Student: The target is a bacterial nitrogen regulatory protein of the P-II family: MESHRRKLLTIVTEAVLESTLVRDIEQHHAHGYTITDARGKGSRGVRGAGWEANSNIRIEVVCDAVIAEGLAAHLREHYYEDYAMILFLSDVEVLRPAKF

The starting nanobody, numbered sequentially, is: QVQLQESGGGLVQPGGSLRLSCAASGLSISLSVMSWYRQAPGKERELVATTFEVLKSDQYADSVKGRFTISRDNAKNTVSLQMNSLKPEDTAVYYCNLIKFPGGKRYNYWGQGTQVTVSS

This is the structural model for those sequences.
């Protein structure tokens, strides 16, 4: 059903960006987000173990395709070059579409 | 000043083809969500097709799948709609729509529309 289908944008990045990303998500008019602490290893640079020991977060945003497109483009443009960041886009079916 | 200008509408017989074009001025269509909508007399405006850049997935209304193809040309700053196998039910004013998020703020622009009439 088209009305139940949404995008899930997943952001895994440095914890220092949390407040900045929340602002970006709200400015794109996403209805909500979920943030969890994360640990992992990135393939970026020679700071592997030390950089990987830094605090990381995972932010999940369920939204329509237009918001997902705008937010993903914004994040790639502003953060990919200066920060460790991984973006995932997934198709999801939501059970309460009016909330998203 | 942002402007969207549609062209390519007209009168065509059932089974025929038309190609609509939408030229944008005042901003680049790069990284924008471009859509075609249509509105038949006495009906609500409905989505026909949408093209994305990041999502890499064009979307179509069920009523036009397989017959219509949306395409964009960022170098020419245009979006087009190839309409094949036209039916009387496709008769409508077709509107170009652009959505963009400069600085995180959503902007929504509309063209003035082009008439498509499918009639024998």

Tutor: All structures here are modeled, so every effect on binding is a prediction rather than a measurement.

Student: What do the replacements I99L, F101N and G103A do in CDR3?

Tutor: The predicted effect is strongly negative. The parent's Ile99 rests on target Val66, and its Phe101 covers target His28, Val66 and Gly70. The variant has no reliable placement. Trading that ring for a small polar amide may be responsible, but the replacements aren't separated.

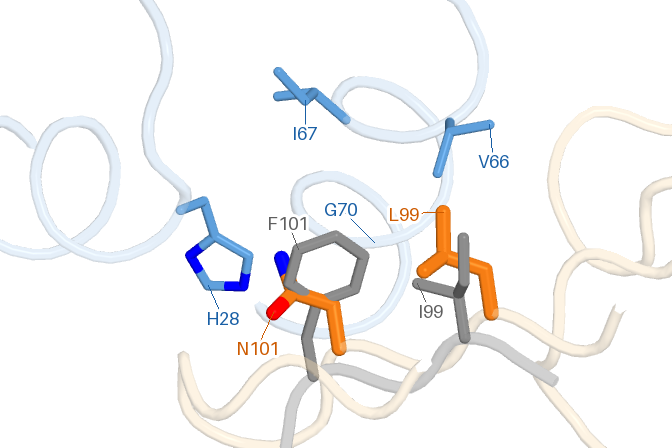
F101N and I99L near target His28, Val66 and Gly70, with old side chains gray, new ones orange and target residues blue. Throughout, dashed lines are the polar contacts of just the one model drawn; only those that persist from model to model count as bonds in the text.

Student: What about L55I, F101H and G104Y?

Tutor: They are predicted to be harmless, without gain, so the parent stays. In CDR2, Ile55 keeps the backbone hydrogen bond to target Glu69 and exchanges target Leu89 for Lys7. Binder His101 still covers target Val66 and Gly70, though not His28, suggesting another flat ring can serve. Binder Tyr104 meets target Gln27.

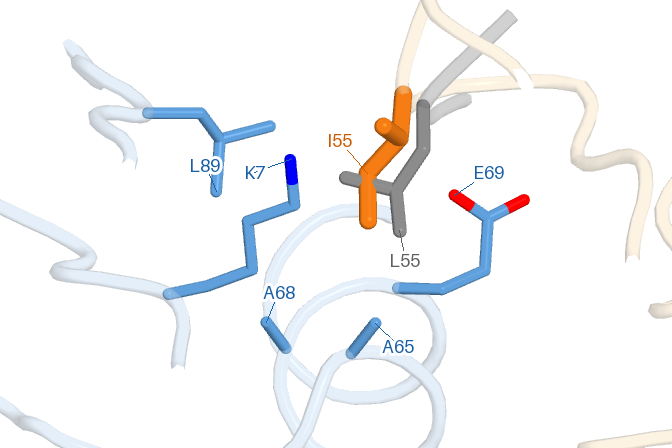
L55I beside target Lys7, Ala65, Glu69 and Leu89.

Student: And E53D, K56R and N108E?

Tutor: That variant comes out far behind in the prediction. The parent's Glu53 bonds to target Glu69 through its backbone, while its Lys56 and Asn108 make no lasting contact. No dependable complex emerges, and the contacts don't explain why.

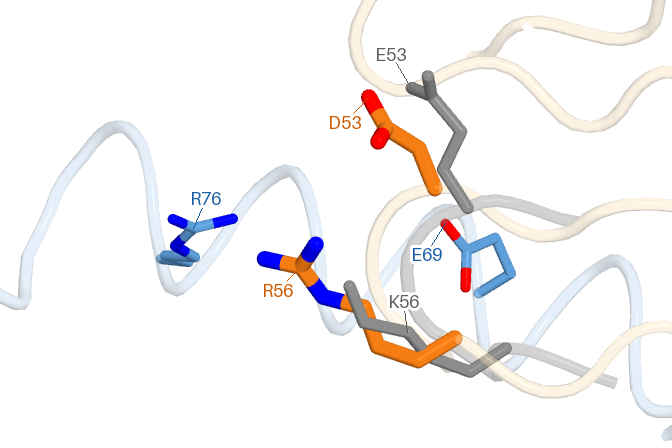
E53D and K56R with target Glu69 and Arg76.

Student: How does the trial with V54E, Q59E and G104W go?

Tutor: It is disfavored by the calculation, and its placement is uncertain. The parent's Val54 lies against target Glu69 and Ala73, so a glutamate there might be repelled by Glu69. The other two binder positions only graze the target.

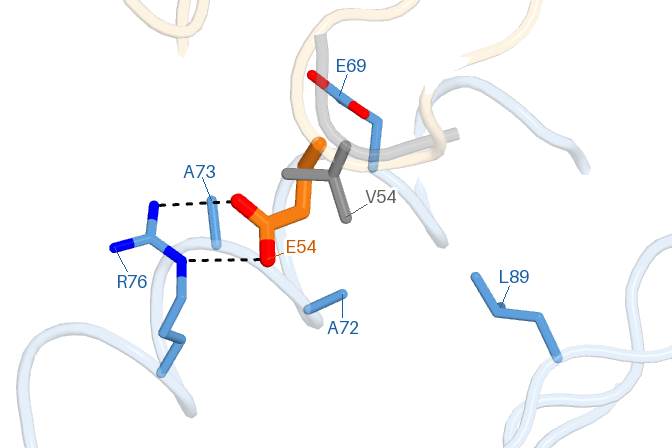
V54E near target Glu69, Ala72 and Ala73.

Student: Suppose we make F52Y and G104A?

Tutor: The nanobody is less likely to bind, by the model. Its Tyr52 touches target Ala65, Val66 and Glu69 just as Phe52 does, and its Ala104 meets target Gln27. Burying a hydroxyl could be costly, but the contacts show no clear cause.

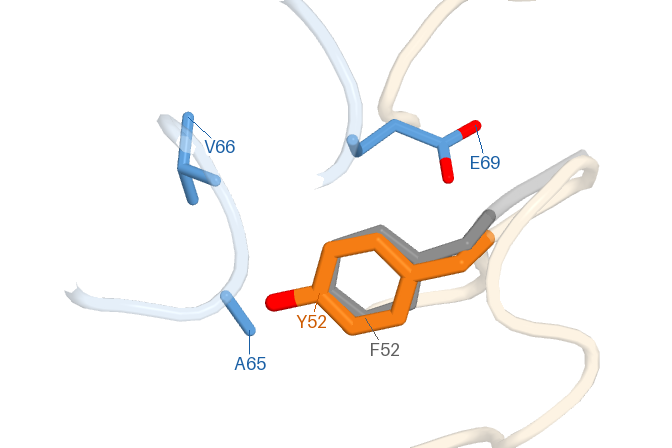
F52Y against target Ala65, Val66 and Glu69.

Student: What happens with V33M and V54Y?

Tutor: They are predicted to be very harmful, leaving no trustworthy arrangement. The parent's Val33, in CDR1, sits on target Val66 and Glu69, and its Val54 lies along the same helix. Either larger side chain might crowd that surface.

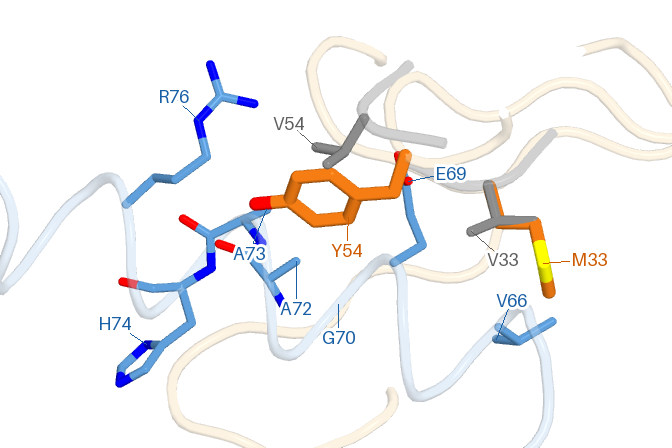
V54Y and V33M, laid onto the parent's pose, near target Val66, Glu69 and Ala73.

Student: And L31G, V33I and K105R?

Tutor: The predicted effect is neutral, and the parent is kept. Binder Ile33, branched and nonpolar like valine, preserves the contacts with target Val66 and Glu69. Binder positions 31 and 105 have no steady partner before or after.

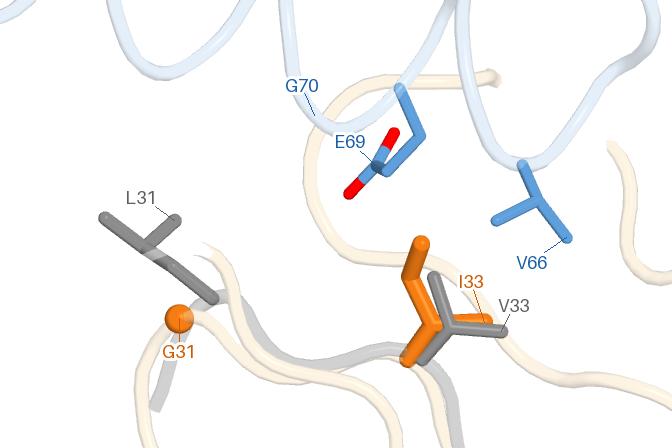
V33I and L31G with target Val66, Glu69 and Gly70.

Student: How do Q59K, G104F and R106I fare?

Tutor: They come out behind in the prediction, with no convincing pose. In the parent, Gln59 brushes target Ala65, Gly104 brushes Gln27 and His28, and Arg106 brushes Val66 and Ile67. Such light contacts don't account for the loss.

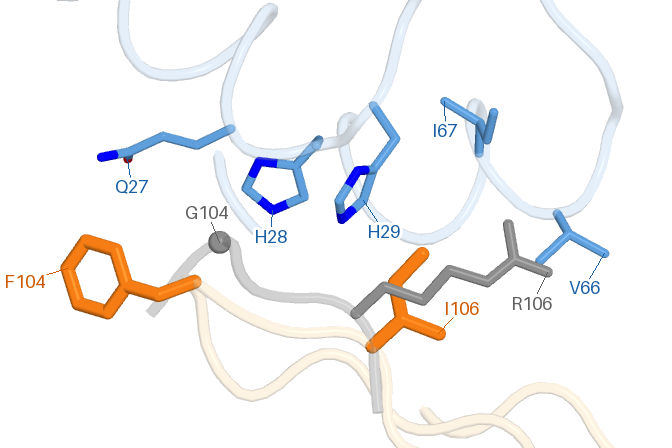
G104F and R106I near target Gln27, His28, Val66 and Ile67.

Student: What of F52W, G104R and R106F?

Tutor: The calculation strongly disfavors them and cannot place the variant reliably. Tryptophan may be too bulky for the spot binder Phe52 fills over target Ala65, Val66 and Glu69, though the CDR3 replacements could also contribute.

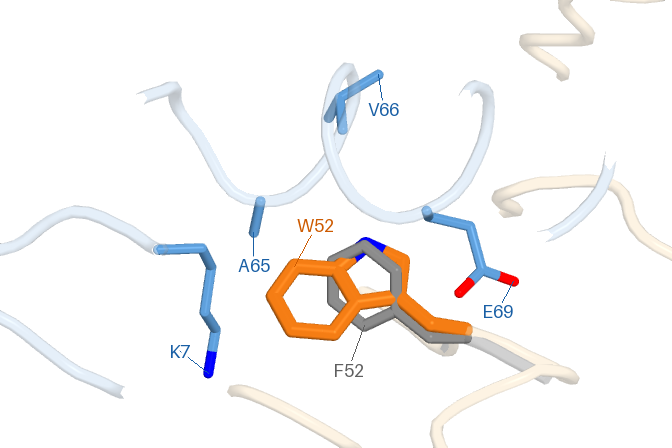
F52W, laid onto the parent's pose, by target Ala65, Val66 and Glu69.

Student: And F52I, I99R and G104I together?

Tutor: Binding is much less likely, by the model, and the pose is unresolved. The binder loses its ring at 52 and gains a charge at 99, where isoleucine meets target Val66. Either could disrupt that nonpolar patch.

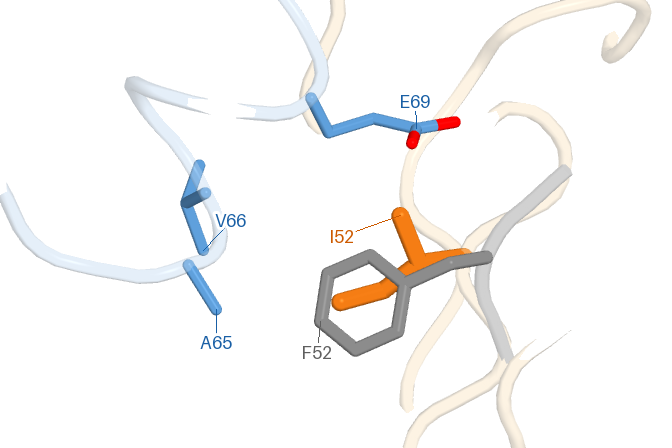
F52I, laid onto the parent's pose, over target Ala65, Val66 and Glu69.

Student: What do E53D and S57E do?

Tutor: The predicted effect is positive, and this becomes the parent. Binder Asp53 retains the backbone bond to target Glu69. Binder Ser57 has no steady partner, whereas Glu57 forms a salt bridge with Lys7 on a target strand. That pairing plausibly outweighs repulsion from nearby target Asp91, though neither replacement is tested alone.

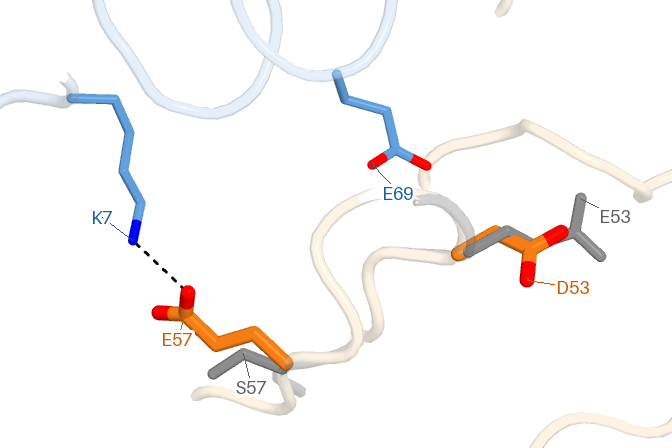
E53D and S57E with target Lys7 and Glu69.

Student: From that parent, what about V54L and F101D?

Tutor: The pair is predicted to be very harmful. Binder Leu54 keeps its backbone bond, but its packing moves from target Glu69 and Ala73 to Ala72 and Ala73. Binder Asp101 merely skims target His28 and Gly70, and binder Ile99 loses its packing on target Val66. A new backbone bond from binder Gly104 to target His28 apparently cannot compensate for the lost nonpolar cover.

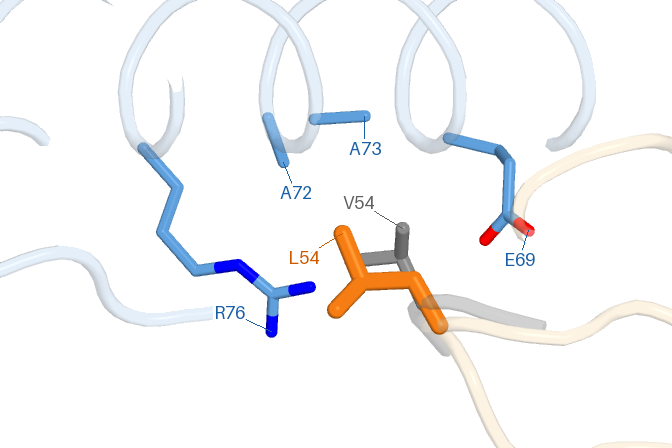
V54L beside target Glu69, Ala72 and Ala73.

Student: How about L31G, D58T and P102I?

Tutor: This variant comes out ahead in the prediction and becomes the parent, keeping Asp53 and Glu57. Its Gly31 only grazes target Glu69 and Ala73, where Leu31 had come to rest on Ala73. Binder positions 58 and 102 still lack steady contacts. Elsewhere, binder Val54 gains target Ala72 and binder Leu55 gains target Lys7, although binder Ile99 loosens from target Val66 and binder Asp53 nears the like charge of target Glu69. CDR2 may settle better, but no single replacement can be credited.

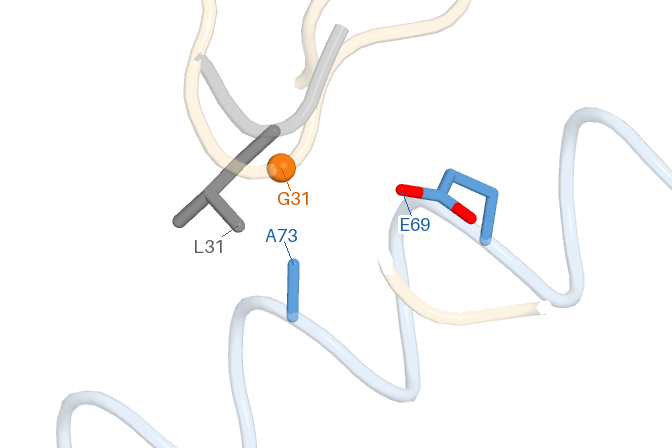
L31G near target Glu69 and Ala73.

Student: What follows from F52A and V54I?

Tutor: The predicted effect is heavily negative. Binder Ala52 keeps only target Glu69, giving up Ala65 and Val66, and binder Leu55 loses target Lys7. Binder Ile54 holds valine's contacts and adds target Arg76, so the missing ring seems the likelier cause.

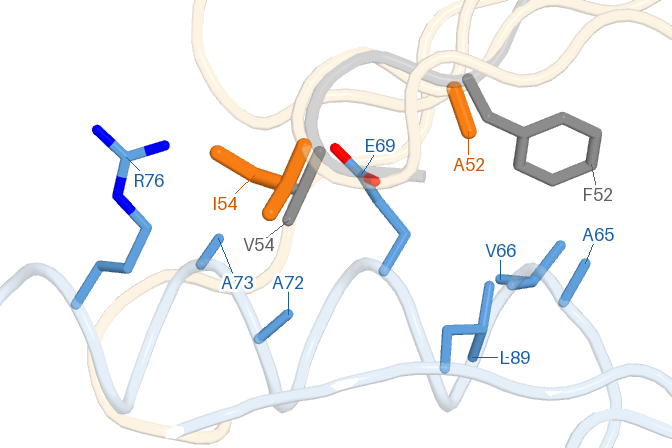
V54I and F52A along target Ala65, Val66, Glu69, Ala73 and Arg76.

Student: And V54K with L55M?

Tutor: These are sharply disfavored by the calculation. The parent's Val54 and Leu55 both bond to target Glu69 through their backbones, but the variant docks differently. Its Lys54 forms a salt bridge with target Asp82, and its Met55 meets target Thr20 and Tyr79. Those contacts seem a poor substitute for the original grip.

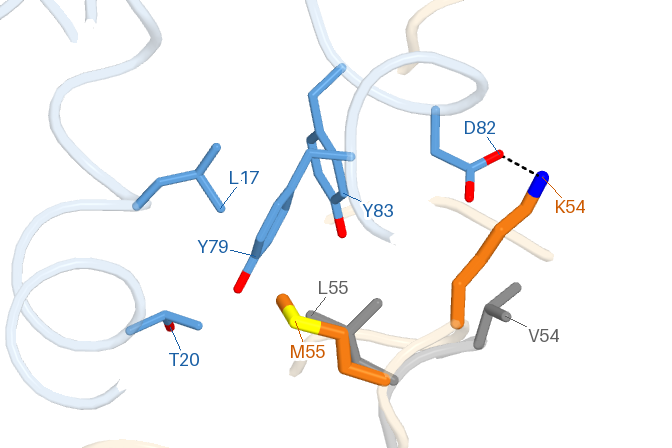
L55M and V54K near target Thr20, Tyr79 and Asp82, with the parent laid onto the new pose.

Student: What about F52G and I99L?

Tutor: They fall far behind in the prediction. Binder Gly52 scarcely reaches target Glu69, and the pose shifts. Binder Leu99 lies more closely on target Val66, but Leu55 trades target Lys7 and Ala65 for Ala72, and Phe101 loses target Gly70. This suggests the Phe52 ring helps position both loops.

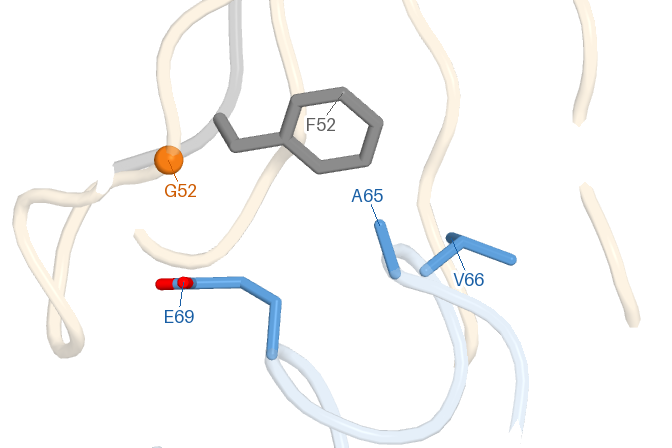
F52G by target Ala65, Val66 and Glu69.

Student: Which design is best overall?

Tutor: The one carrying L31G, E53D, S57E, D58T and P102I. It comes out far ahead of the start in the prediction, with a confidently modeled interface.

Its sequence is: QVQLQESGGGLVQPGGSLRLSCAASGLSISGSVMSWYRQAPGKERELVATTFDVLKETQYADSVKGRFTISRDNAKNTVSLQMNSLKPEDTAVYYCNLIKFIGGKRYNYWGQGTQVTVSS

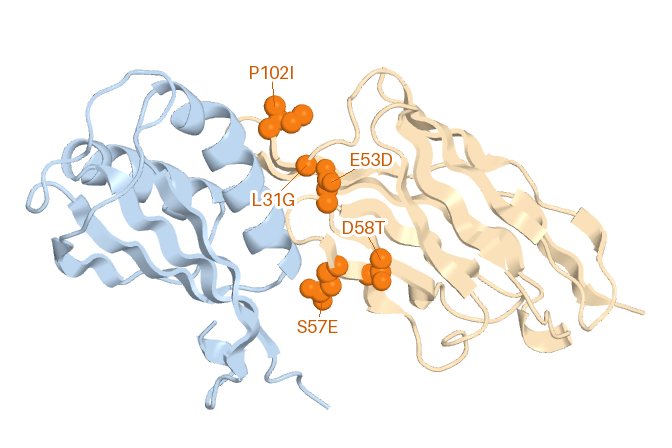
The whole final complex, target pale blue and binder pale orange, with side chains that differ from the start as orange spheres.

Student: So what does this target want from a binder?

Tutor: The predictions favor nonpolar cover along the target helix from Ala65 to Ala73, with backbone hydrogen bonds from binder positions 53 to 55 to target Glu69. On the binder, they favor phenylalanine at 52, compact valine at 54, valine or isoleucine at 33, leucine or isoleucine at 55, and a flat ring at 101 over target Val66 and Gly70. Glutamate at 57 appears to suit target Lys7.

They argue against resizing binder Phe52, putting bulk or charge at 54, or swapping the ring at 101 for asparagine or aspartate. Each warning is an inference, since those replacements always come with others.